Scientist: The target is a DUF1641 domain-containing protein from Caminibacter mediatlanticus, possibly just one domain of it: MNKLFFKIVDKIAKKRELIILDIFVYYCSYIVSKENIDNLLKNLNLEIKEKEALNSFFKIIDEEDVEVIINNLMEFVDDYDKASETLSLFFTSFIPKDILLSKDADKIKDSLKVYPKEIQEAIIKSLEMLSAVKLLNKNDKKEIIKEVIRTILILIKIIKVMDET

The starting design is a 78-residue minibinder: SETERAVEELHRIAEEAVRRLAEARSPDEARRIYRELLARADEVVRRNPGNQEVIHAGGLSRFHVARAKFEALKRLQQ

The two are predicted to dock like this:
């Protein structure tokens, strides 16, 4: 059942010159930044059935076991350098846009101090790791991509709990 | 409590990863240490099903183990 939805979302993404991880990152970034996801999806010119499929996919991201989500996503990832670039965009969603555009490392680190220190470290170190993933062989790249996806899924769960309190 | 003990064990696994992976002498050794420590972290989470605090701490512990492996692999390629 879940595998079918991942195939549908992969097809939706490829039709628009995206990868499945772009859709995944759009949704996860919305959870962090509270940006209106409907505006992002509007730019994709989705048909009604495509919108329904994406809503089902987002529900799977919210509710399914982390390992199931990772395994299904990885079936559609064949360019690990591109994947690392896409996944890096998620971590920038924690940083206000004007501070990110300043490219001032101290200001960026300071902006993250609203989060617990373990989360701050996870964001910074994930960005560092993803920027250098191309130095690794294919199998090591794949394993790092899997671990970063897992980290993203854990971070959005933590953010949801923080938002509820 | 059981939750506090599980979280503490996950923190210790992450600390062990930093120490052992900093001293790994080959990529194969780094991958072996990584898999060993991931298996231990996963067992802690498995013993605490449905415990969100343990699940979150487990994910962060795995992240630190993966990061320590990444740093070791990067060092050993040079």
């Amino acid at each position: 059942m879940n595998k079918l939805f991942f195939k549908i979302v992969d097809k939706i993404a490829k039709k628009r010159e995206l990868i499945i991880l772009d859709i995944f990152v759009y949704y996860c970034s919305y959870i962090v930044s509270k940006e209106n996801i409907d505006n992002l999806l509007k730019n994709l010119n989705l048909e009604i059935k495509e919108k329904e499929a994406l809503n089902s996919f987002f529900k799977i991201i919210d509710e399914e076991d982390v390992e199931v989500i990772i395994n299904n996503l990885m079936e559609f990832v064949d360019d690990y350098d591109k994947a690392s670039e896409t996944l890096s965009l998620f971590f920038t969603s924690f940083i206000p846009k004007d501070i990110l555009l300043s490219k001032d490392a101290d200001k960026i680190k300071d902006s993250l101090k609203v989060y617990p220190k373990e989360i701050q470290e996870a964001i910074i170190k994930s960005l560092e790791m993803l920027s250098a993933v191309k130095l690794l062989n294919k199998n090591d790249k794949k394993e790092i991509i899997k671990e970063v996806i897992r980290t993203i899924l854990i971070l959005i769960k933590i953010i949801k709990v923080m938002d509820e309190t | 409590s059981e939750t506090e003990r599980a979280v503490e064990e996950l923190h210790r696994i992450a600390e062990e990863a930093v120490r052992r992976l900093a001293e790994a002498r080959s990529p194969d050794e780094a991958r072996r240490i990584y898999r060993e420590l991931l298996a231990r972290a996963d067992e802690v989470v498995r013993r605490n099903p449905g415990n969100q605090e343990v699940i979150h701490a487990g994910g962060l512990s795995r992240f630190h183990v993966a990061r320590a492996k990444f740093e070791a692999l990067k060092r050993l390629q040079q």

How does it sit?

Colleague: Mostly through its third helix. Binder Phe63 lies against target Ala122, Lys125, Ser126 and Thr151, and binder Phe70 against Met129, Ala132 and Leu136. Binder Arg62 and, from the second helix, Arg31 form salt bridges with target Glu147 and Asp140 respectively. Every structure and outcome here is a computed prediction, not a laboratory measurement.

Scientist: Taking that as our reference, is L60E predicted to be better, worse or equivalent?

Colleague: Worse. Binder Leu60 rests against target Glu118, and the variant has no reliable pose. A glutamate there probably puts like charges together.

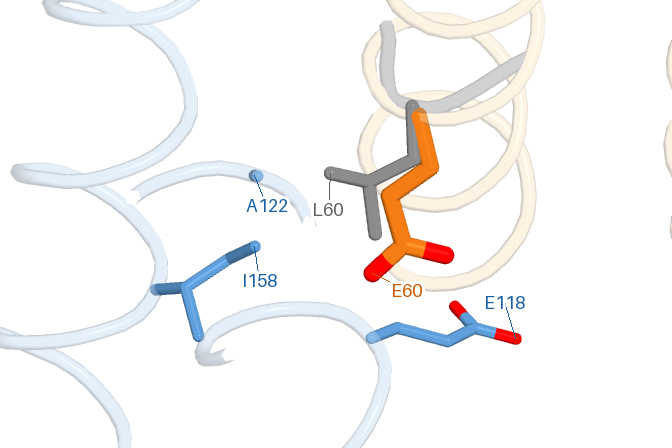
L60E overlaid on the reference pose near target Glu118, Ala122 and Ile158, with the old side chain gray, the new one orange and target residues blue. Throughout, dashed lines are the polar contacts of just the one model drawn; some don't hold up in repeat predictions, and the text doesn't count them.

Scientist: Does F70Y tighten or loosen the modelled complex?

Colleague: It loosens it, leaving the placement uncertain. Phe70's patch on the target is nonpolar, so tyrosine's hydroxyl may be buried without a partner.

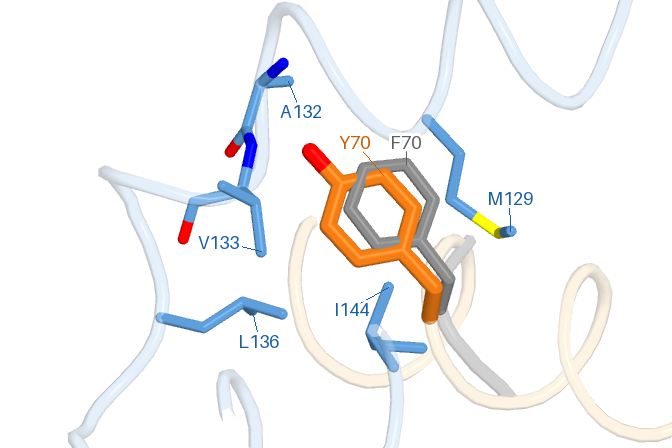
F70Y overlaid on the reference pose near target Met129, Ala132 and Leu136.

Scientist: With R67K, is the binder expected to become less sticky?

Colleague: Yes, less sticky. Binder Arg67 lies along target Lys125 and Met129, while the lysine variant finds no dependable pose. The charge is kept, so side-chain shape or hydrogen bonding may matter.

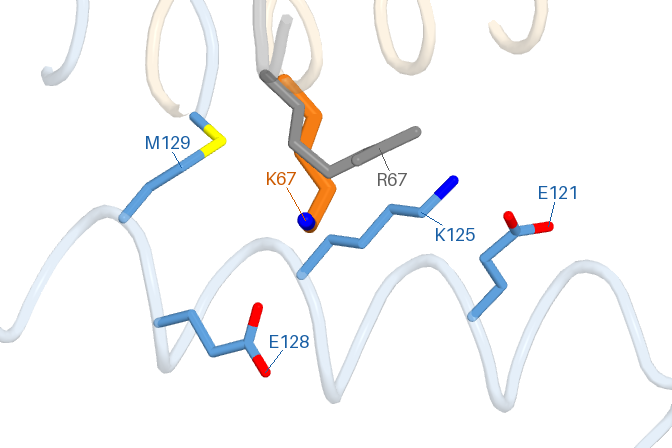
R67K with target Lys125, Glu128 and Met129.

Scientist: How do the predictions rate R67H?

Colleague: Far better, and it becomes the reference. His67 keeps the contacts with target Lys125 and Met129 and adds a hydrogen bond to Glu128, although binder His64 loses its packing against Glu121. A compact, mostly neutral ring plausibly suits the spot beside Lys125 better than a long cation.

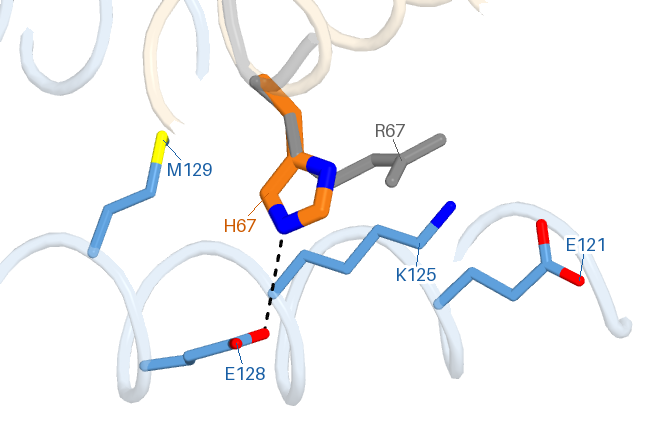
R67H with target Lys125, Glu128 and Met129.

Scientist: What do L60E and Q77D together do to the modelled complex?

Colleague: They loosen it greatly, with no trustworthy pose. Leu60 again gives way to an acid near target Glu118, and binder Gln77 only grazes Leu135 and Leu136 in the reference. L60E is unfavorable alone, but Q77D's share is unknown.

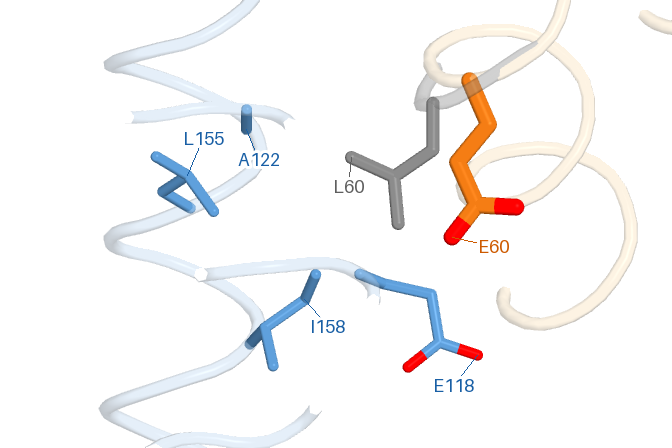
L60E, from the double variant, with target Glu118, Ala122 and Ile158.

Scientist: Does H67M with L73R make the binder less sticky in the model?

Colleague: Yes, much less. Methionine cannot reproduce His67's hydrogen bond to target Glu128. Binder Leu73 leans on Asp140, which arginine could in principle pair with, but no clear pose emerges. Either mutation could be responsible.

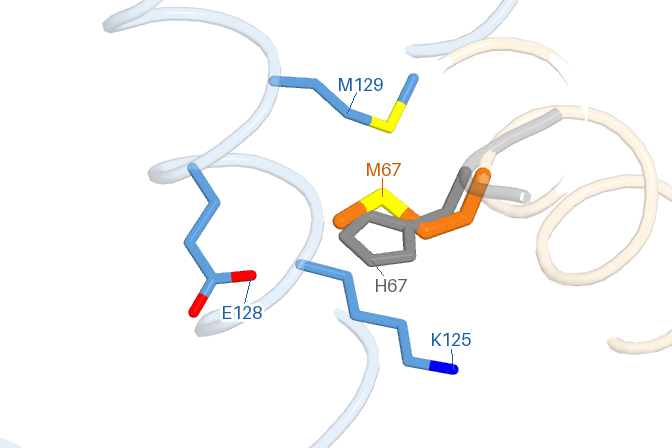
H67M, from the double variant, with target Lys125, Glu128 and Met129.

Scientist: And N48H with H64W: better, worse or equivalent?

Colleague: Predicted better, so both carry forward. Binder position 48 is in a loop and makes no lasting target contact either way. His64 only brushes target Glu121 and Lys125, whereas Trp64 settles against them, perhaps because its broad ring covers their aliphatic stems. That suggests a reason, though neither mutation is tested alone.

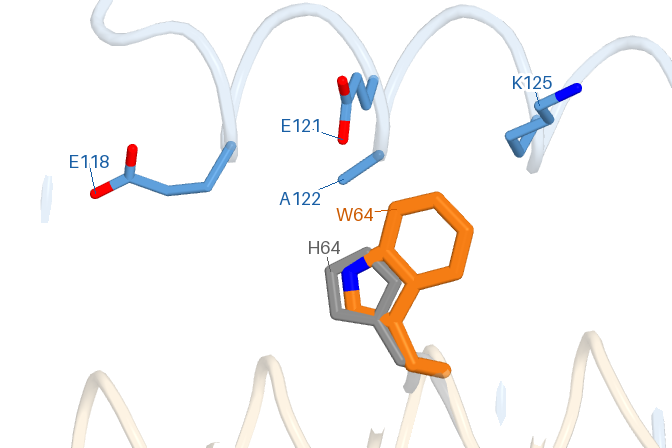
H64W with target Glu121 and Lys125.

Scientist: Does F70A tighten or loosen the predicted complex?

Colleague: It loosens it sharply, and the pose becomes unreliable. Alanine is presumably too small to cover target Met129, Ala132 and Leu136 as the phenyl ring does.

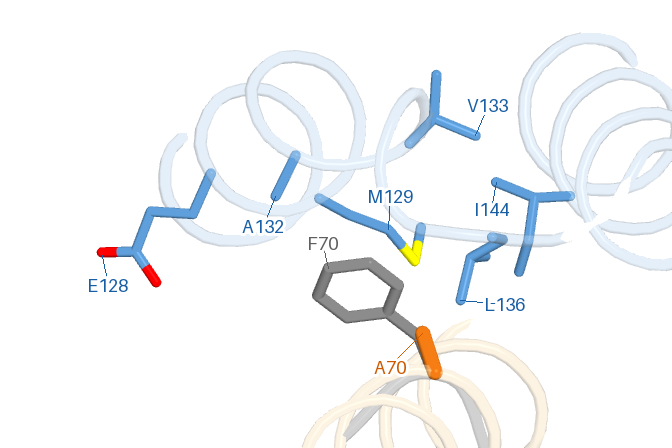
F70A overlaid on the reference pose near target Met129, Ala132 and Leu136.

Scientist: Is R62P expected to cost any stickiness?

Colleague: Yes, a great deal. Binder Arg62 pairs with target Glu147 and lies against Arg150 despite their like charges. Proline cannot form that bridge and tends to break helices; either could explain why the variant has no settled pose.

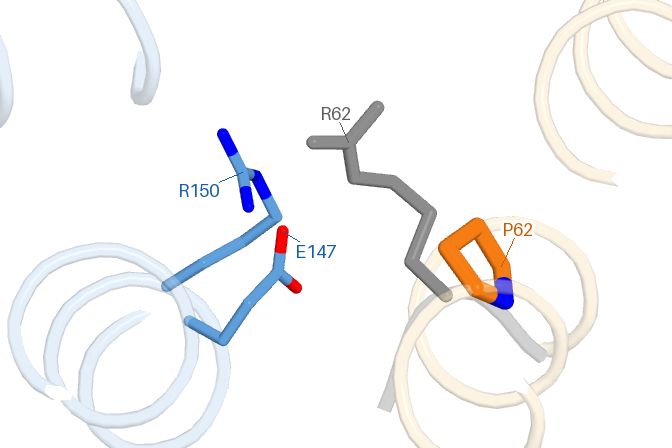
R62P with target Glu147 and Arg150.

Scientist: What is the predicted verdict on R31N with Y34S?

Colleague: Far worse, without a convincing pose. Asparagine gives up the charge behind binder Arg31's bridge to target Asp140. Serine removes binder Tyr34's ring, which by now only skims Glu143 and Glu147. The effects can't be separated.

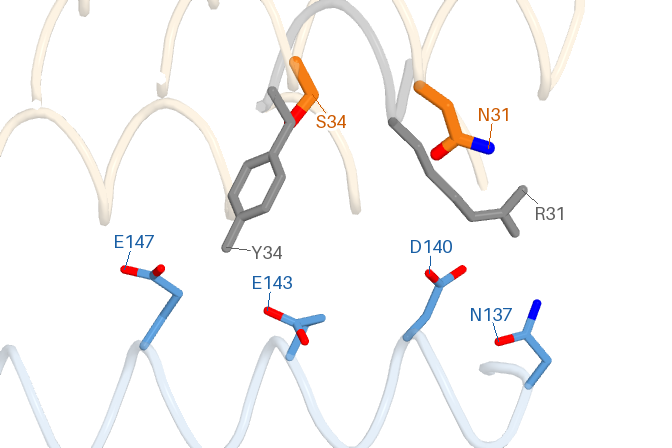
R31N and Y34S with target Asp140, Glu143 and Glu147.

Scientist: Which way does L73V move the modelled complex?

Colleague: It becomes much looser. Leu73 presses against target Asp140, which the shorter valine hardly reaches, although binder Phe70 gains contact with Ile144. Those shifts seem small for such a drop; valine's weaker preference for helices may contribute.

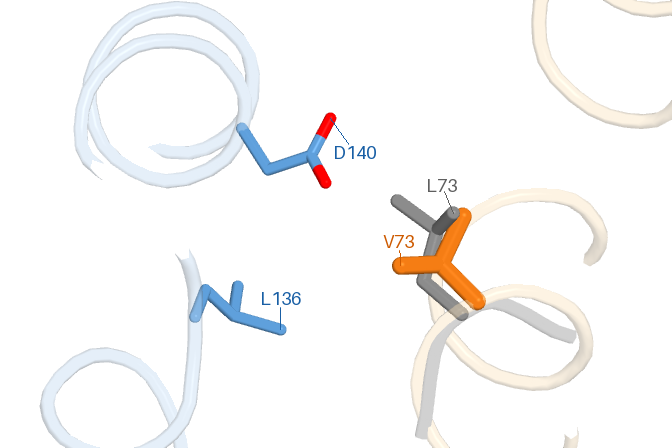
L73V with target Leu136 and Asp140.

Scientist: With H56Y, does predicted stickiness fall?

Colleague: Yes, steeply. Binder His56 nestles against target Lys157, Ile158 and Val161 in the reference. The tyrosine variant can't be placed with confidence, possibly because the larger ring doesn't fit.

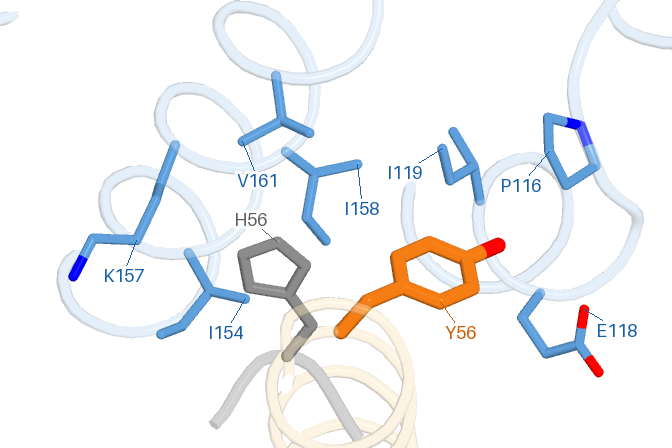
H56Y with target Lys157, Ile158 and Val161.

Scientist: Is G59A better, worse or equivalent in the model?

Colleague: Far worse, with the binding position unresolved. Binder Gly59 just touches target Ile154. Alanine normally stabilizes a helix, so I infer that there is little room for its methyl group.

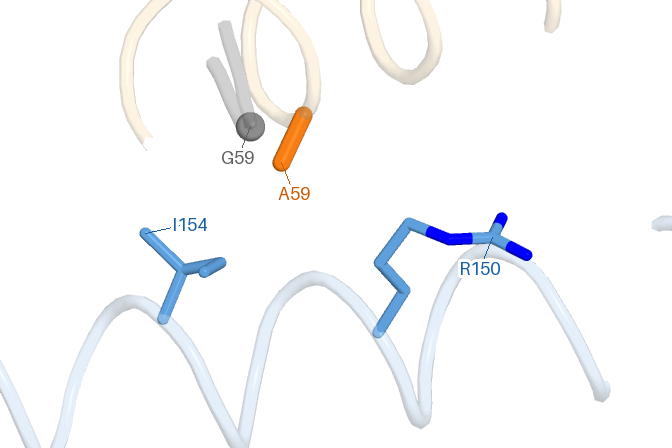
G59A with target Arg150 and Ile154.

Scientist: Does H56Q tighten or loosen the computed complex?

Colleague: It loosens it. Gln56 keeps target Ile158 but loses Lys157 and Val161. Taken with the tyrosine result, this suggests the site suits a compact ring.

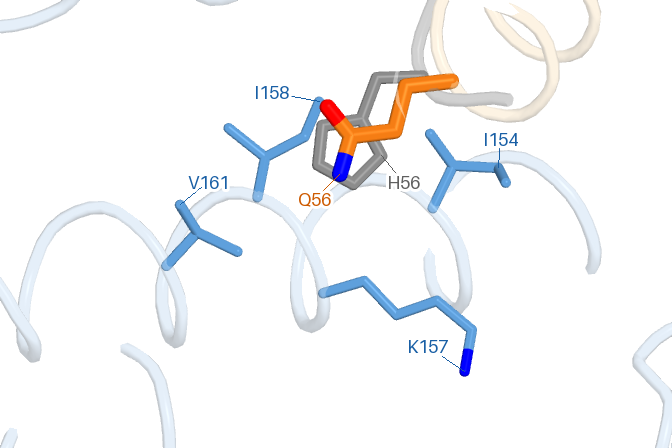
H56Q with target Lys157, Ile158 and Val161.

Scientist: Would F70M make the binder less sticky?

Colleague: No, it is predicted to be about equally sticky, so Phe70 stays. Met70 retains target Met129, Ala132 and Leu136 and also reaches Val133 and Ile144, while binder Lys74 picks up Ala132. The wider reach brings no clear gain, but a sizeable nonpolar side chain seems sufficient here.

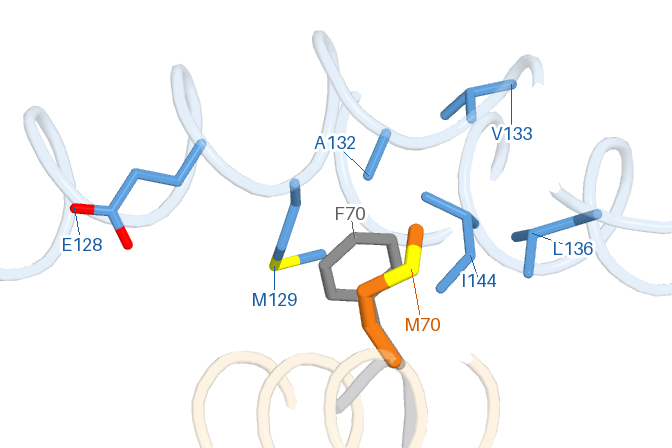
F70M with target Met129, Ala132, Val133, Leu136 and Ile144.

Scientist: How do the predictions rate K69F?

Colleague: Far better, making it the new reference. Binder Lys69 has only a glancing contact with target Glu143, whereas Phe69 sits against Ile144, and binder Tyr34 gains a hydrogen bond to Glu143. Trading a little-used charge for hydrophobic contact probably helps.

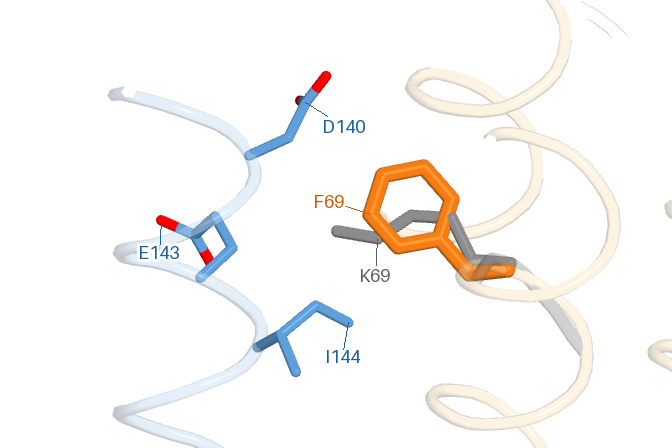
K69F with target Asp140, Glu143 and Ile144.

Scientist: Which design is best overall?

Colleague: The one carrying N48H, H64W, R67H and K69F, predicted to be far better than the start, with a confidently modelled interface: SETERAVEELHRIAEEAVRRLAEARSPDEARRIYRELLARADEVVRRHPGNQEVIHAGGLSRFWVAHAFFEALKRLQQ

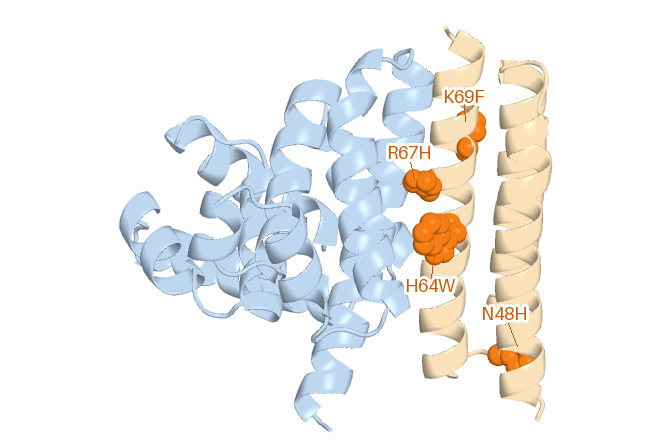
The final complex, with the target pale blue, the binder pale orange and side chains that differ from the start as orange spheres.

Scientist: So what does this target want from a binder?

Colleague: The predictions favor a helix with well-fitted rings and nonpolar side chains: Phe69 on target Ile144, phenylalanine or methionine at 70 on Met129, Ala132 and Leu136, and His56 by Ile158. Binder His67 suits Lys125 and Met129, though its hydrogen bond to Glu128 is absent from the final model. Trp64 appears helpful over Glu121 and Lys125, and Phe63 is central but never varied. The models also favor keeping Gly59, Leu60 and Leu73, along with the bridges from Arg31 and Arg62 to target Asp140 and Glu147.

They disfavor an acid at binder position 60, tyrosine or alanine at 70, tyrosine or glutamine at 56, lysine at 67, valine at 73, even a methyl at 59, and proline within the binding helix at 62.